The target is the 50S ribosomal protein L17.

Target sequence: MAKLGRTKDQREALVKNQCRDLLLKEKIKTTLAKAKKTQKFCEKIVTKAKDDDQSTRRELRRHFKQETVEKAIELGQRYRDREGGYTRVLKMGPRRSDGAEIAVIELV

Starting nanobody, numbered sequentially rather than by an antibody scheme: QVQLQESGGGLVQPGGSLRLSCAASGTILRIYVLGWYRQAPGKERELVASISSRGITDYAESVEGRFTISRDNVKNTLYLQMNSLKPEDTAMYYCRDFYTNSWGQGTQVTVSS

Predicted complex (target, then binder):
Amino acid sequence: MAKLGRTKDQREALVKNQCRDLLLKEKIKTTLAKAKKTQKFCEKIVTKAKDDDQSTRRELRRHFKQETVEKAIELGQRYRDREGGYTRVLKMGPRRSDGAEIAVIELV
Amino acid sequence: QVQLQESGGGLVQPGGSLRLSCAASGTILRIYVLGWYRQAPGKERELVASISSRGITDYAESVEGRFTISRDNVKNTLYLQMNSLKPEDTAMYYCRDFYTNSWGQGTQVTVSS
């Protein structure tokens, strides 16, 4: 669809916005391709957020507003003993309108 | 069960001060990220102040310099000191524990002459 023809900046913004939603809502629904990209980015954010200091917070604020940063910090604490694997992707089958594979991505 | 109870809201004139409290039971606040949110009529709930387990605070630009978040770990209580209050600070104020996603029921702050 038109979304697959986006520029690099537009694709990065989409992944960032979906990551924000995943962190805040802990569960989102999107296409499988977007879910995998979002998962990759979000797990890096959670790993980074394990180090709660001002430098880390400044880095995270470049991507996200205060609320999302605070949630990420809490998730970093929640998953402190886990090395990656903070999310899972569940396939939901094709969407009727265009046949795109739909997935749910959620925190474990 | 985690229980959060806000208090300290009320009616105050512009330029005035209020101190909000959030008492917790069923959890220990010192080990979590905590926040104060507010929601004005017709608006989305917004985070105005936060404090991490390490004591690192952050503020929304609209309240920075006027509001101070703090935590008393002995009393297991979160505070929000609000100074230089403006009419646009009028809202229901809620505390939140980011770990359990627990919220209090809110305390109303009204800034009006």

All structures and binding changes described here come from computational modelling, and none has been measured.

In round 1, p.Ile56Asp + p.Phe98Asn is predicted to be damaging relative to the starting nanobody, which remains the reference. Ile56 in CDR2 rests against target Asp52, Asp53 and Arg57, while Phe98 in CDR3 covers target Glu70, Lys71 and Glu74. The variant cannot be placed reliably on the target, perhaps because both hydrophobic contact residues become polar, one of them acidic beside two aspartates.

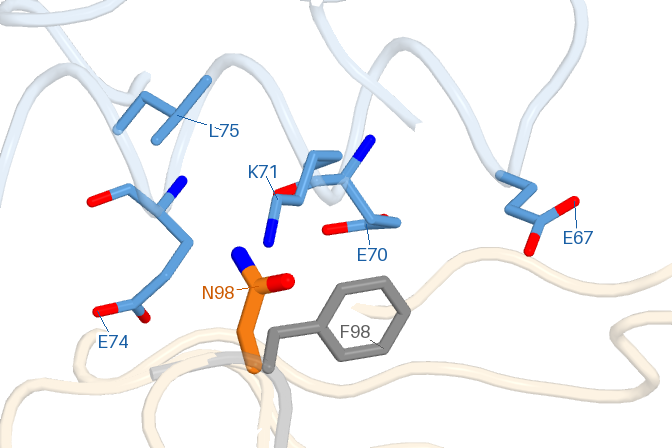
p.Phe98Asn overlaid on the reference pose near target Glu70, Lys71 and Glu74, with the old side chain gray, the new one orange and target residues blue. Throughout, dashed lines are the polar contacts of just the one model drawn; the text counts only contacts that most of the models share.

Round 2 introduces p.Thr57Tyr + p.Tyr99Asn, which is predicted to be strongly advantageous and becomes the reference. In CDR3, Tyr99 lay against target Glu74 and Arg78; Asn99 keeps the Glu74 contact and adds side-chain and backbone hydrogen bonds with Arg78. In CDR2, Tyr57 grazes target Gln54, where threonine had no lasting contact. Binder Tyr32 also gains contacts with target Asp52 and Ile73, while binder Ser53 loses its hydrogen bond to Gln77. The amide's new bonds plausibly help, although neither mutation is tested alone.

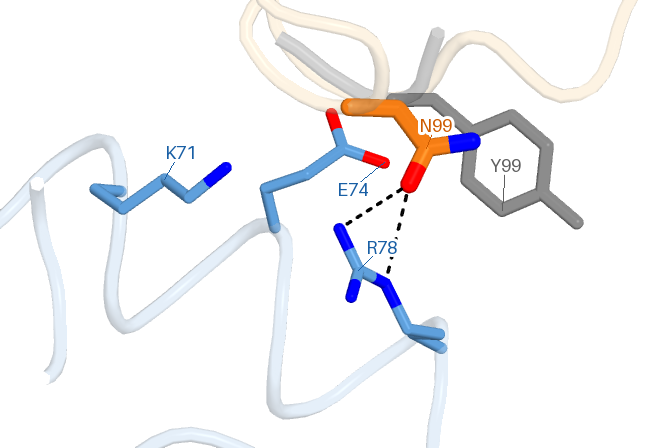
p.Tyr99Asn beside target Lys71, Glu74 and Arg78.

The single mutation in round 3, p.Leu29Phe, is predicted to be advantageous and is carried forward. Neither side chain at this CDR1 position touches the target consistently, so the contacts do not explain the gain.

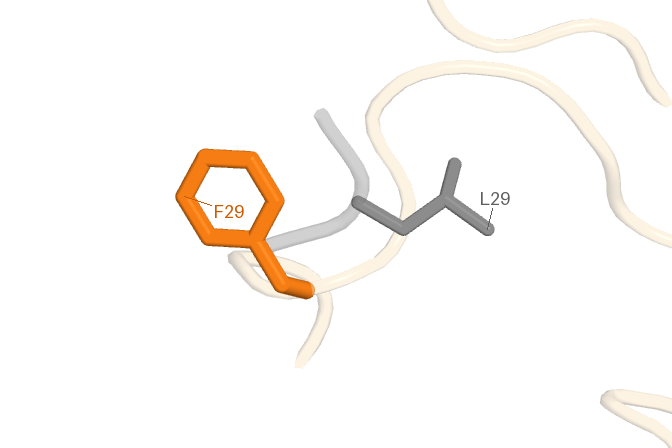
p.Leu29Phe, with no target residue near enough to be drawn.

For round 4, p.Val33Leu + p.Asn99Tyr is predicted to be severely damaging. Val33 in CDR1 sits against Glu70, Ile73 and Glu74 on a target helix, with a backbone hydrogen bond to Glu74; Leu33 retains only the Glu70 contact. Tyr99 still meets Glu74 but loses the bonds to Arg78. Binder Tyr32 and Ser50 also shed contacts, suggesting a wider loosening of the fit.

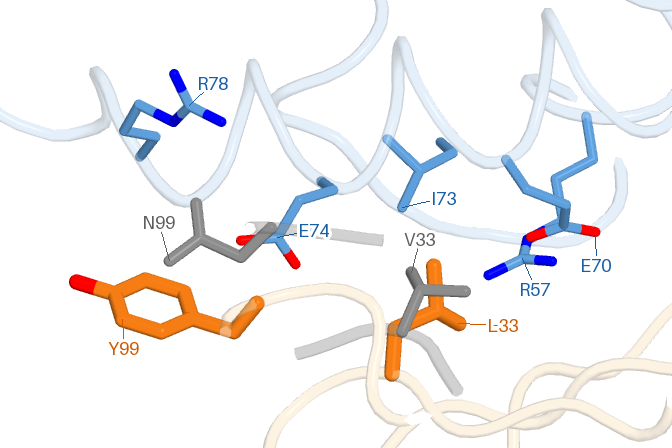
p.Val33Leu + p.Asn99Tyr among target Glu70, Ile73, Glu74 and Arg78.

Round 5 tests p.Ile31Val + p.Asp58Thr, also predicted to be very damaging. Ile31 in CDR1 only brushes target Glu74. Asp58 in CDR2 forms a salt bridge with target Arg61 and contacts Gln66, though it lies near the like-charged Glu70. Threonine cannot keep that bridge and offers little surface in exchange, but with no dependable model of the complex, the cause is uncertain.

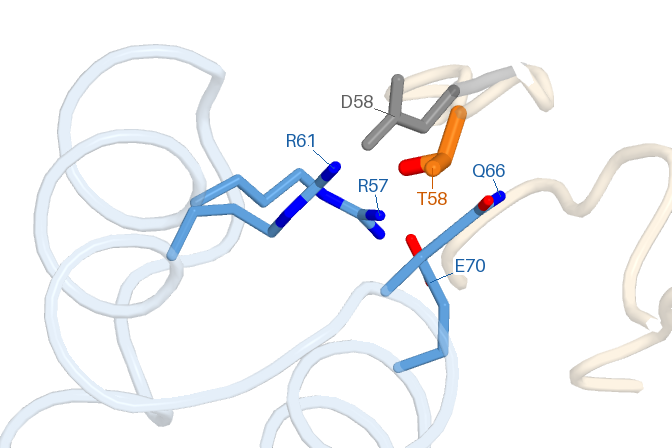
p.Asp58Thr overlaid on the reference pose near target Arg61, Gln66 and Glu70.

In round 6, p.Ile56Glu + p.Asn101Gly is predicted to be highly damaging, and the binding orientation is unresolved. Glutamate would bring negative charge to where Ile56 meets target Asp52, Asp53, Gln54 and Arg57. Glycine removes the CDR3 side chain that hydrogen-bonds to target Lys71.

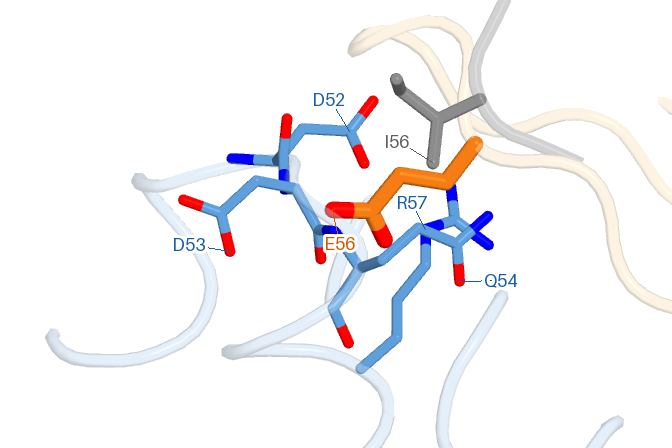
p.Ile56Glu overlaid on the reference pose beside target Asp52, Asp53, Gln54 and Arg57.

The round 7 pair, p.Tyr57His + p.Phe98Leu, is predicted to be severely damaging. In the reference, Tyr57 makes a backbone hydrogen bond with target Gln54, and Phe98 spans Glu70, Lys71 and Glu74, with a backbone bond to Lys71. The variant yields no trustworthy placement. Leucine may lack the broad face needed to cover those long side chains, though histidine could share the blame.

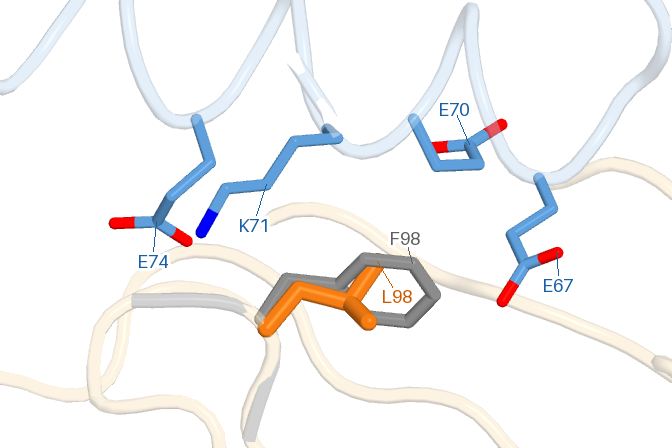
p.Phe98Leu overlaid on the reference pose near target Glu70, Lys71 and Glu74.

Round 8 combines p.Tyr32Val + p.Asn99Phe, with an effect predicted to be strongly damaging. Tyr32 in CDR1 hydrogen-bonds to target Asp52 in a loop while lying against Ile73 and Gln77 on the helix. The shorter Val32 reaches only Glu74 and Gln77. Phe99 touches Glu74 and Arg78 without asparagine's hydrogen bonds, so both positions give up polar anchors.

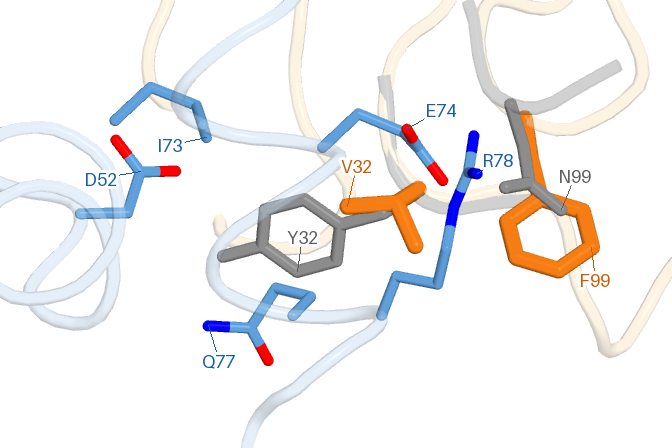
p.Tyr32Val + p.Asn99Phe among target Asp52, Ile73, Glu74, Gln77 and Arg78.

In round 9, p.Phe98Asn + p.Asn99His is predicted to be very damaging, and no credible complex emerges. The pair removes the ring covering target Glu70, Lys71 and Glu74 together with the amide bonded to Arg78. Histidine can form hydrogen bonds, but its shape may not suit this site.

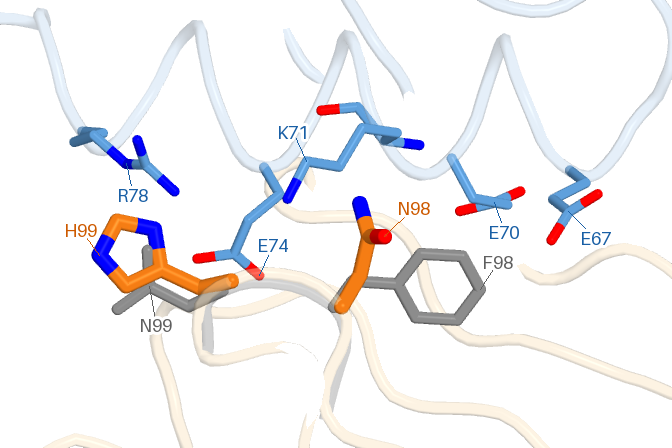
p.Phe98Asn + p.Asn99His overlaid on the reference pose near target Glu70, Lys71, Glu74 and Arg78.

Round 10 tests p.Ile56Glu alone, and it is predicted to be severely damaging. Again the nanobody has no well-defined position, so this mutation is enough to account for round 6. Repulsion from target Asp52 and Asp53, along with loss of isoleucine's close fit, probably outweighs any attraction to target Arg57.

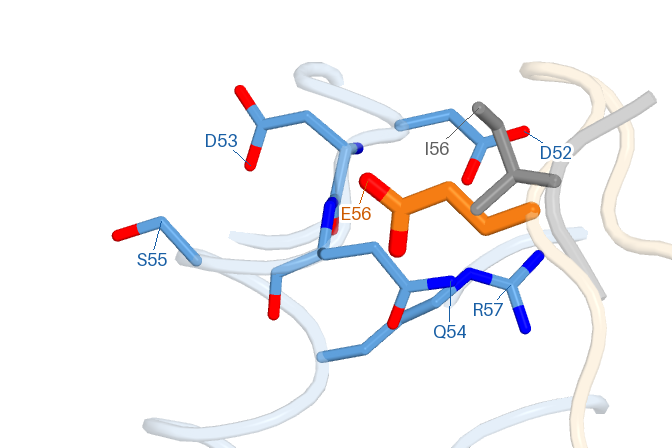
p.Ile56Glu overlaid on the reference pose near target Asp52, Asp53, Gln54, Ser55 and Arg57.

For round 11, p.Val33Arg + p.Asp58Leu is predicted to be highly damaging and leaves the binding mode uncertain. Arginine might seem to complement target Glu70 and Glu74, but it is probably too long for the space valine occupies beside Ile73. Leucine also forfeits the salt bridge to target Arg61.

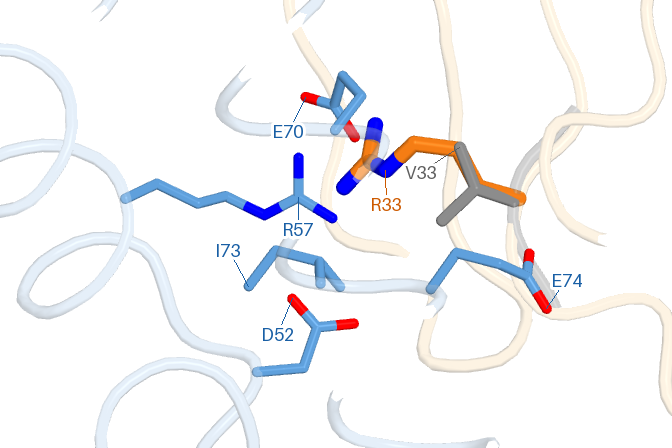
p.Val33Arg overlaid on the reference pose near target Glu70, Ile73 and Glu74.

Round 12 introduces p.Asp58Phe + p.Tyr59Leu, which is predicted to be advantageous and becomes the reference. Phe58 rests on target Gln66, giving up the Arg61 salt bridge and the backbone bond to Gln66 but removing the charge beside Glu70. In CDR2, Leu59 loses tyrosine's faint contact with Gln66. Binder Asn99 gains a backbone bond to target Lys71, while Val33 loses contact with Glu70, and framework Tyr37 and Leu47 no longer lean on Glu67. The salt bridge is thus dispensable here. Charge removal alone seems insufficient, given the threonine and leucine variants, so the ring may matter, although all three come with a second mutation.

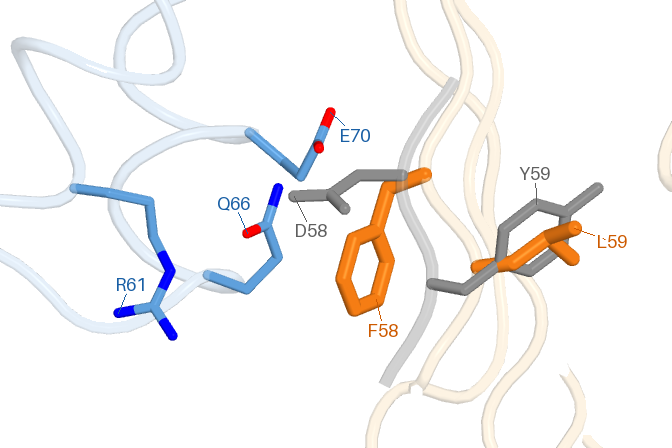
p.Asp58Phe + p.Tyr59Leu near target Arg61, Gln66 and Glu70.

In round 13, p.Tyr57Arg is predicted to be damaging. The backbone hydrogen bond to target Gln54 gives way to a glancing contact, and binder Val33 regaining Glu70 does not compensate. Tyrosine may help by holding the CDR2 backbone in position.

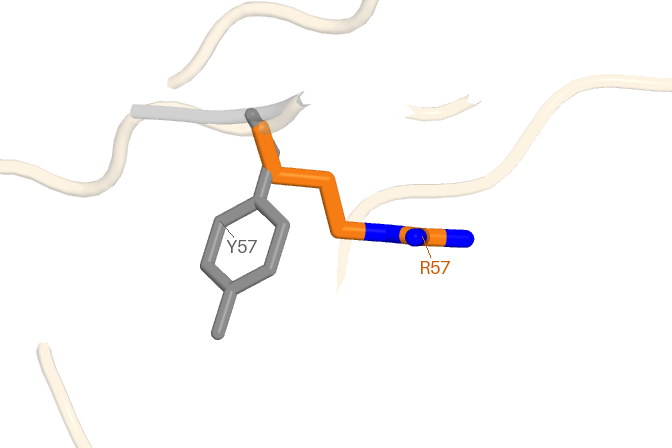
p.Tyr57Arg, with no target residue within drawing range.

The round 14 pair, p.Arg30Lys + p.Ile56Tyr, is likewise predicted to be damaging. Lys30 in CDR1 loses arginine's marginal contact with target Glu74. Tyr56 keeps target Asp52 and Arg57 but exchanges Gln54 for Asp53. The ring may fit less well than isoleucine, though these small shifts give no firm explanation.

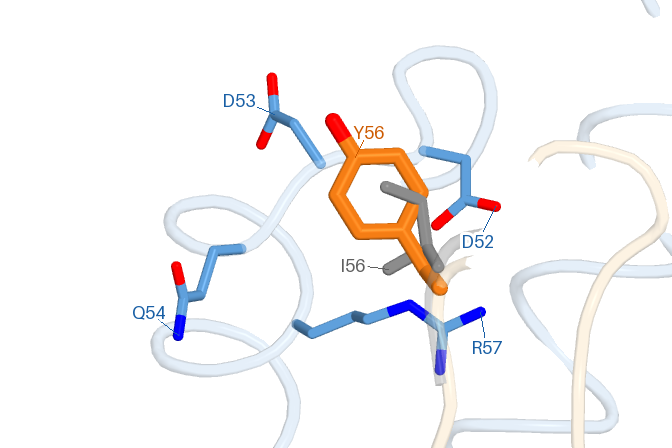
p.Ile56Tyr beside target Asp52, Asp53, Gln54 and Arg57.

Round 15 tests p.Ser52Lys + p.Asn99Trp, predicted to be severely damaging. Ser52 in CDR2 hydrogen-bonds to target Asp52, and Asn99 bonds with target Lys71 and Arg78. The variant has no reliable placement, possibly because both replacements are too bulky, despite lysine's complementary charge.

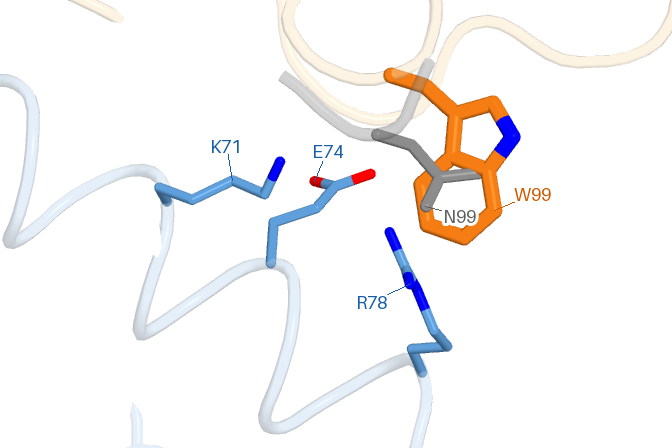
p.Asn99Trp near target Lys71, Glu74 and Arg78.

On its own in round 16, p.Val33Lys is predicted to be strongly damaging. Valine contacts target Ile73 and Glu74, whereas the lysine variant settles into no convincing orientation. As with arginine, the result suggests that a compact, nonpolar fit matters more here than pairing with nearby glutamates.

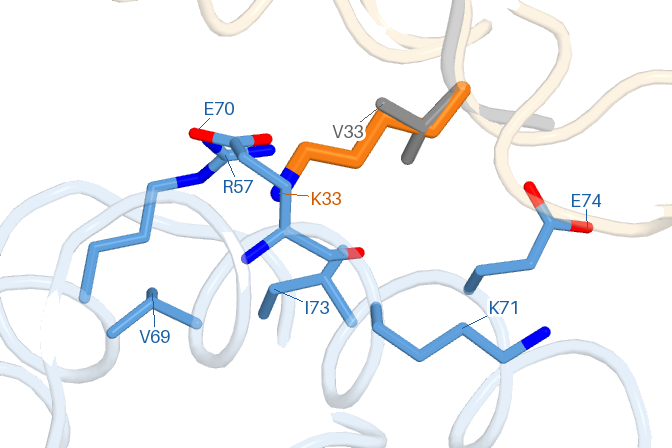
p.Val33Lys overlaid on the reference pose near target Glu70, Ile73 and Glu74.

In round 17, p.Ser50His + p.Asn99Gln is predicted to be very damaging, and the complex cannot be modelled with confidence. Ser50 in CDR2 lies against target Glu70 and hydrogen-bonds to it, so histidine may crowd the helix. Glutamine preserves the amide at position 99, but its extra length could misalign the bond to target Arg78.

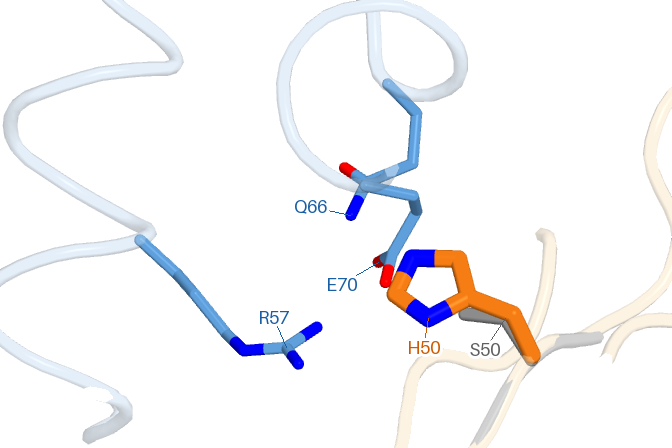
p.Ser50His overlaid on the reference pose near target Arg57, Gln66 and Glu70.

For round 18, p.Val33Leu + p.Ile56Leu is predicted to be damaging. Leu33 keeps valine's contacts and adds target Glu70, Leu56 trades target Gln54 for Asp53, and binder Tyr37 regains close contact with Glu67. However, binder Tyr32 loses its backbone bond to Glu74, Ser52 loses its bond to target Asp52, and Ser50 no longer presses on Glu70. Even these conservative changes appear to displace their neighbours.

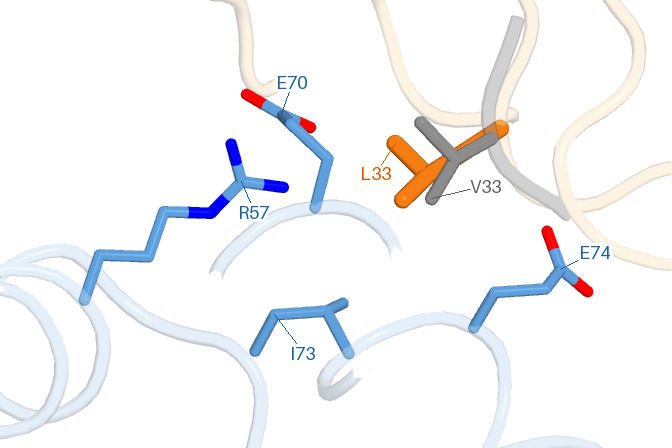
p.Val33Leu among target Arg57, Glu70, Ile73 and Glu74.

Round 19 combines p.Arg54Lys + p.Ile56Asp, which is predicted to be severely damaging. Lys54 in CDR2 preserves arginine's hydrogen bond to the backbone of target Asp52. Asp56 still touches target Asp52 and Arg57 and now hydrogen-bonds to Gln54, but it places a like charge beside Asp52. That repulsion is the likelier cause, consistent with round 10.

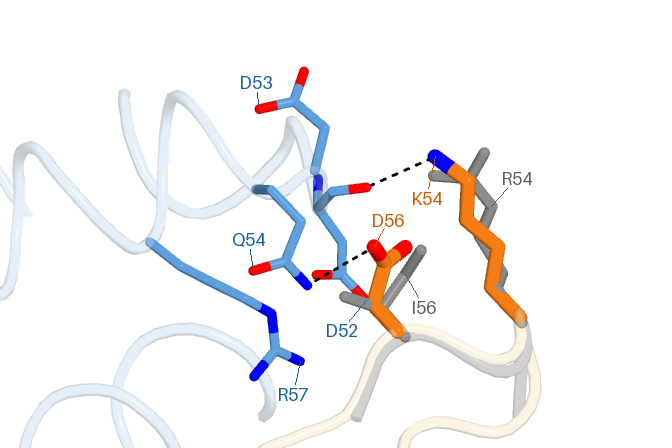
p.Arg54Lys + p.Ile56Asp beside target Asp52, Asp53, Gln54 and Arg57.

The best design overall is the round 12 reference, carrying p.Leu29Phe + p.Thr57Tyr + p.Asp58Phe + p.Tyr59Leu + p.Tyr99Asn. It has a confidently modelled interface and is predicted to bind far better than the starting nanobody.

Final sequence: QVQLQESGGGLVQPGGSLRLSCAASGTIFRIYVLGWYRQAPGKERELVASISSRGIYFLAESVEGRFTISRDNVKNTLYLQMNSLKPEDTAMYYCRDFNTNSWGQGTQVTVSS

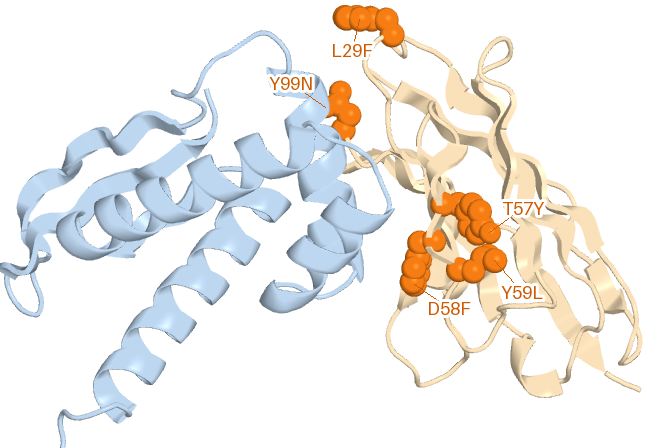
The whole final complex, with the target pale blue, the nanobody pale orange and side chains that differ from the start as orange spheres.

The predictions favor a binder that fits closely along the target's helical stretch from Gln66 to Arg78 while also holding the region around Asp52. On the helix, they favor binder Phe98 across Glu70, Lys71 and Glu74, compact Val33 against Ile73 and Glu74, and the short amide of Asn99 at Arg78. Binder Ser50 supplies a small hydrogen-bonding group for Glu70, Phe58 covers Gln66, and Tyr37 and Arg96 engage Glu67, although those last two are never varied.

Around target Asp52, the preferred arrangement has hydrogen bonds from binder Tyr32, Ser52 and Arg54, the branched hydrophobic Ile56 alongside, and Tyr57 by target Gln54. Binder Phe29 is also favored, without a direct contact.

The clearest changes to avoid, each supported by a single mutation, are an acid at binder position 56, a long basic side chain at 33 and arginine at 57. Paired mutations also argue against removing the rings at 32 and 98 or enlarging the residues at 50, 52 and 99. Although this target surface is rich in charged residues, the predictions favor snug shapes and well-placed hydrogen bonds over added charge.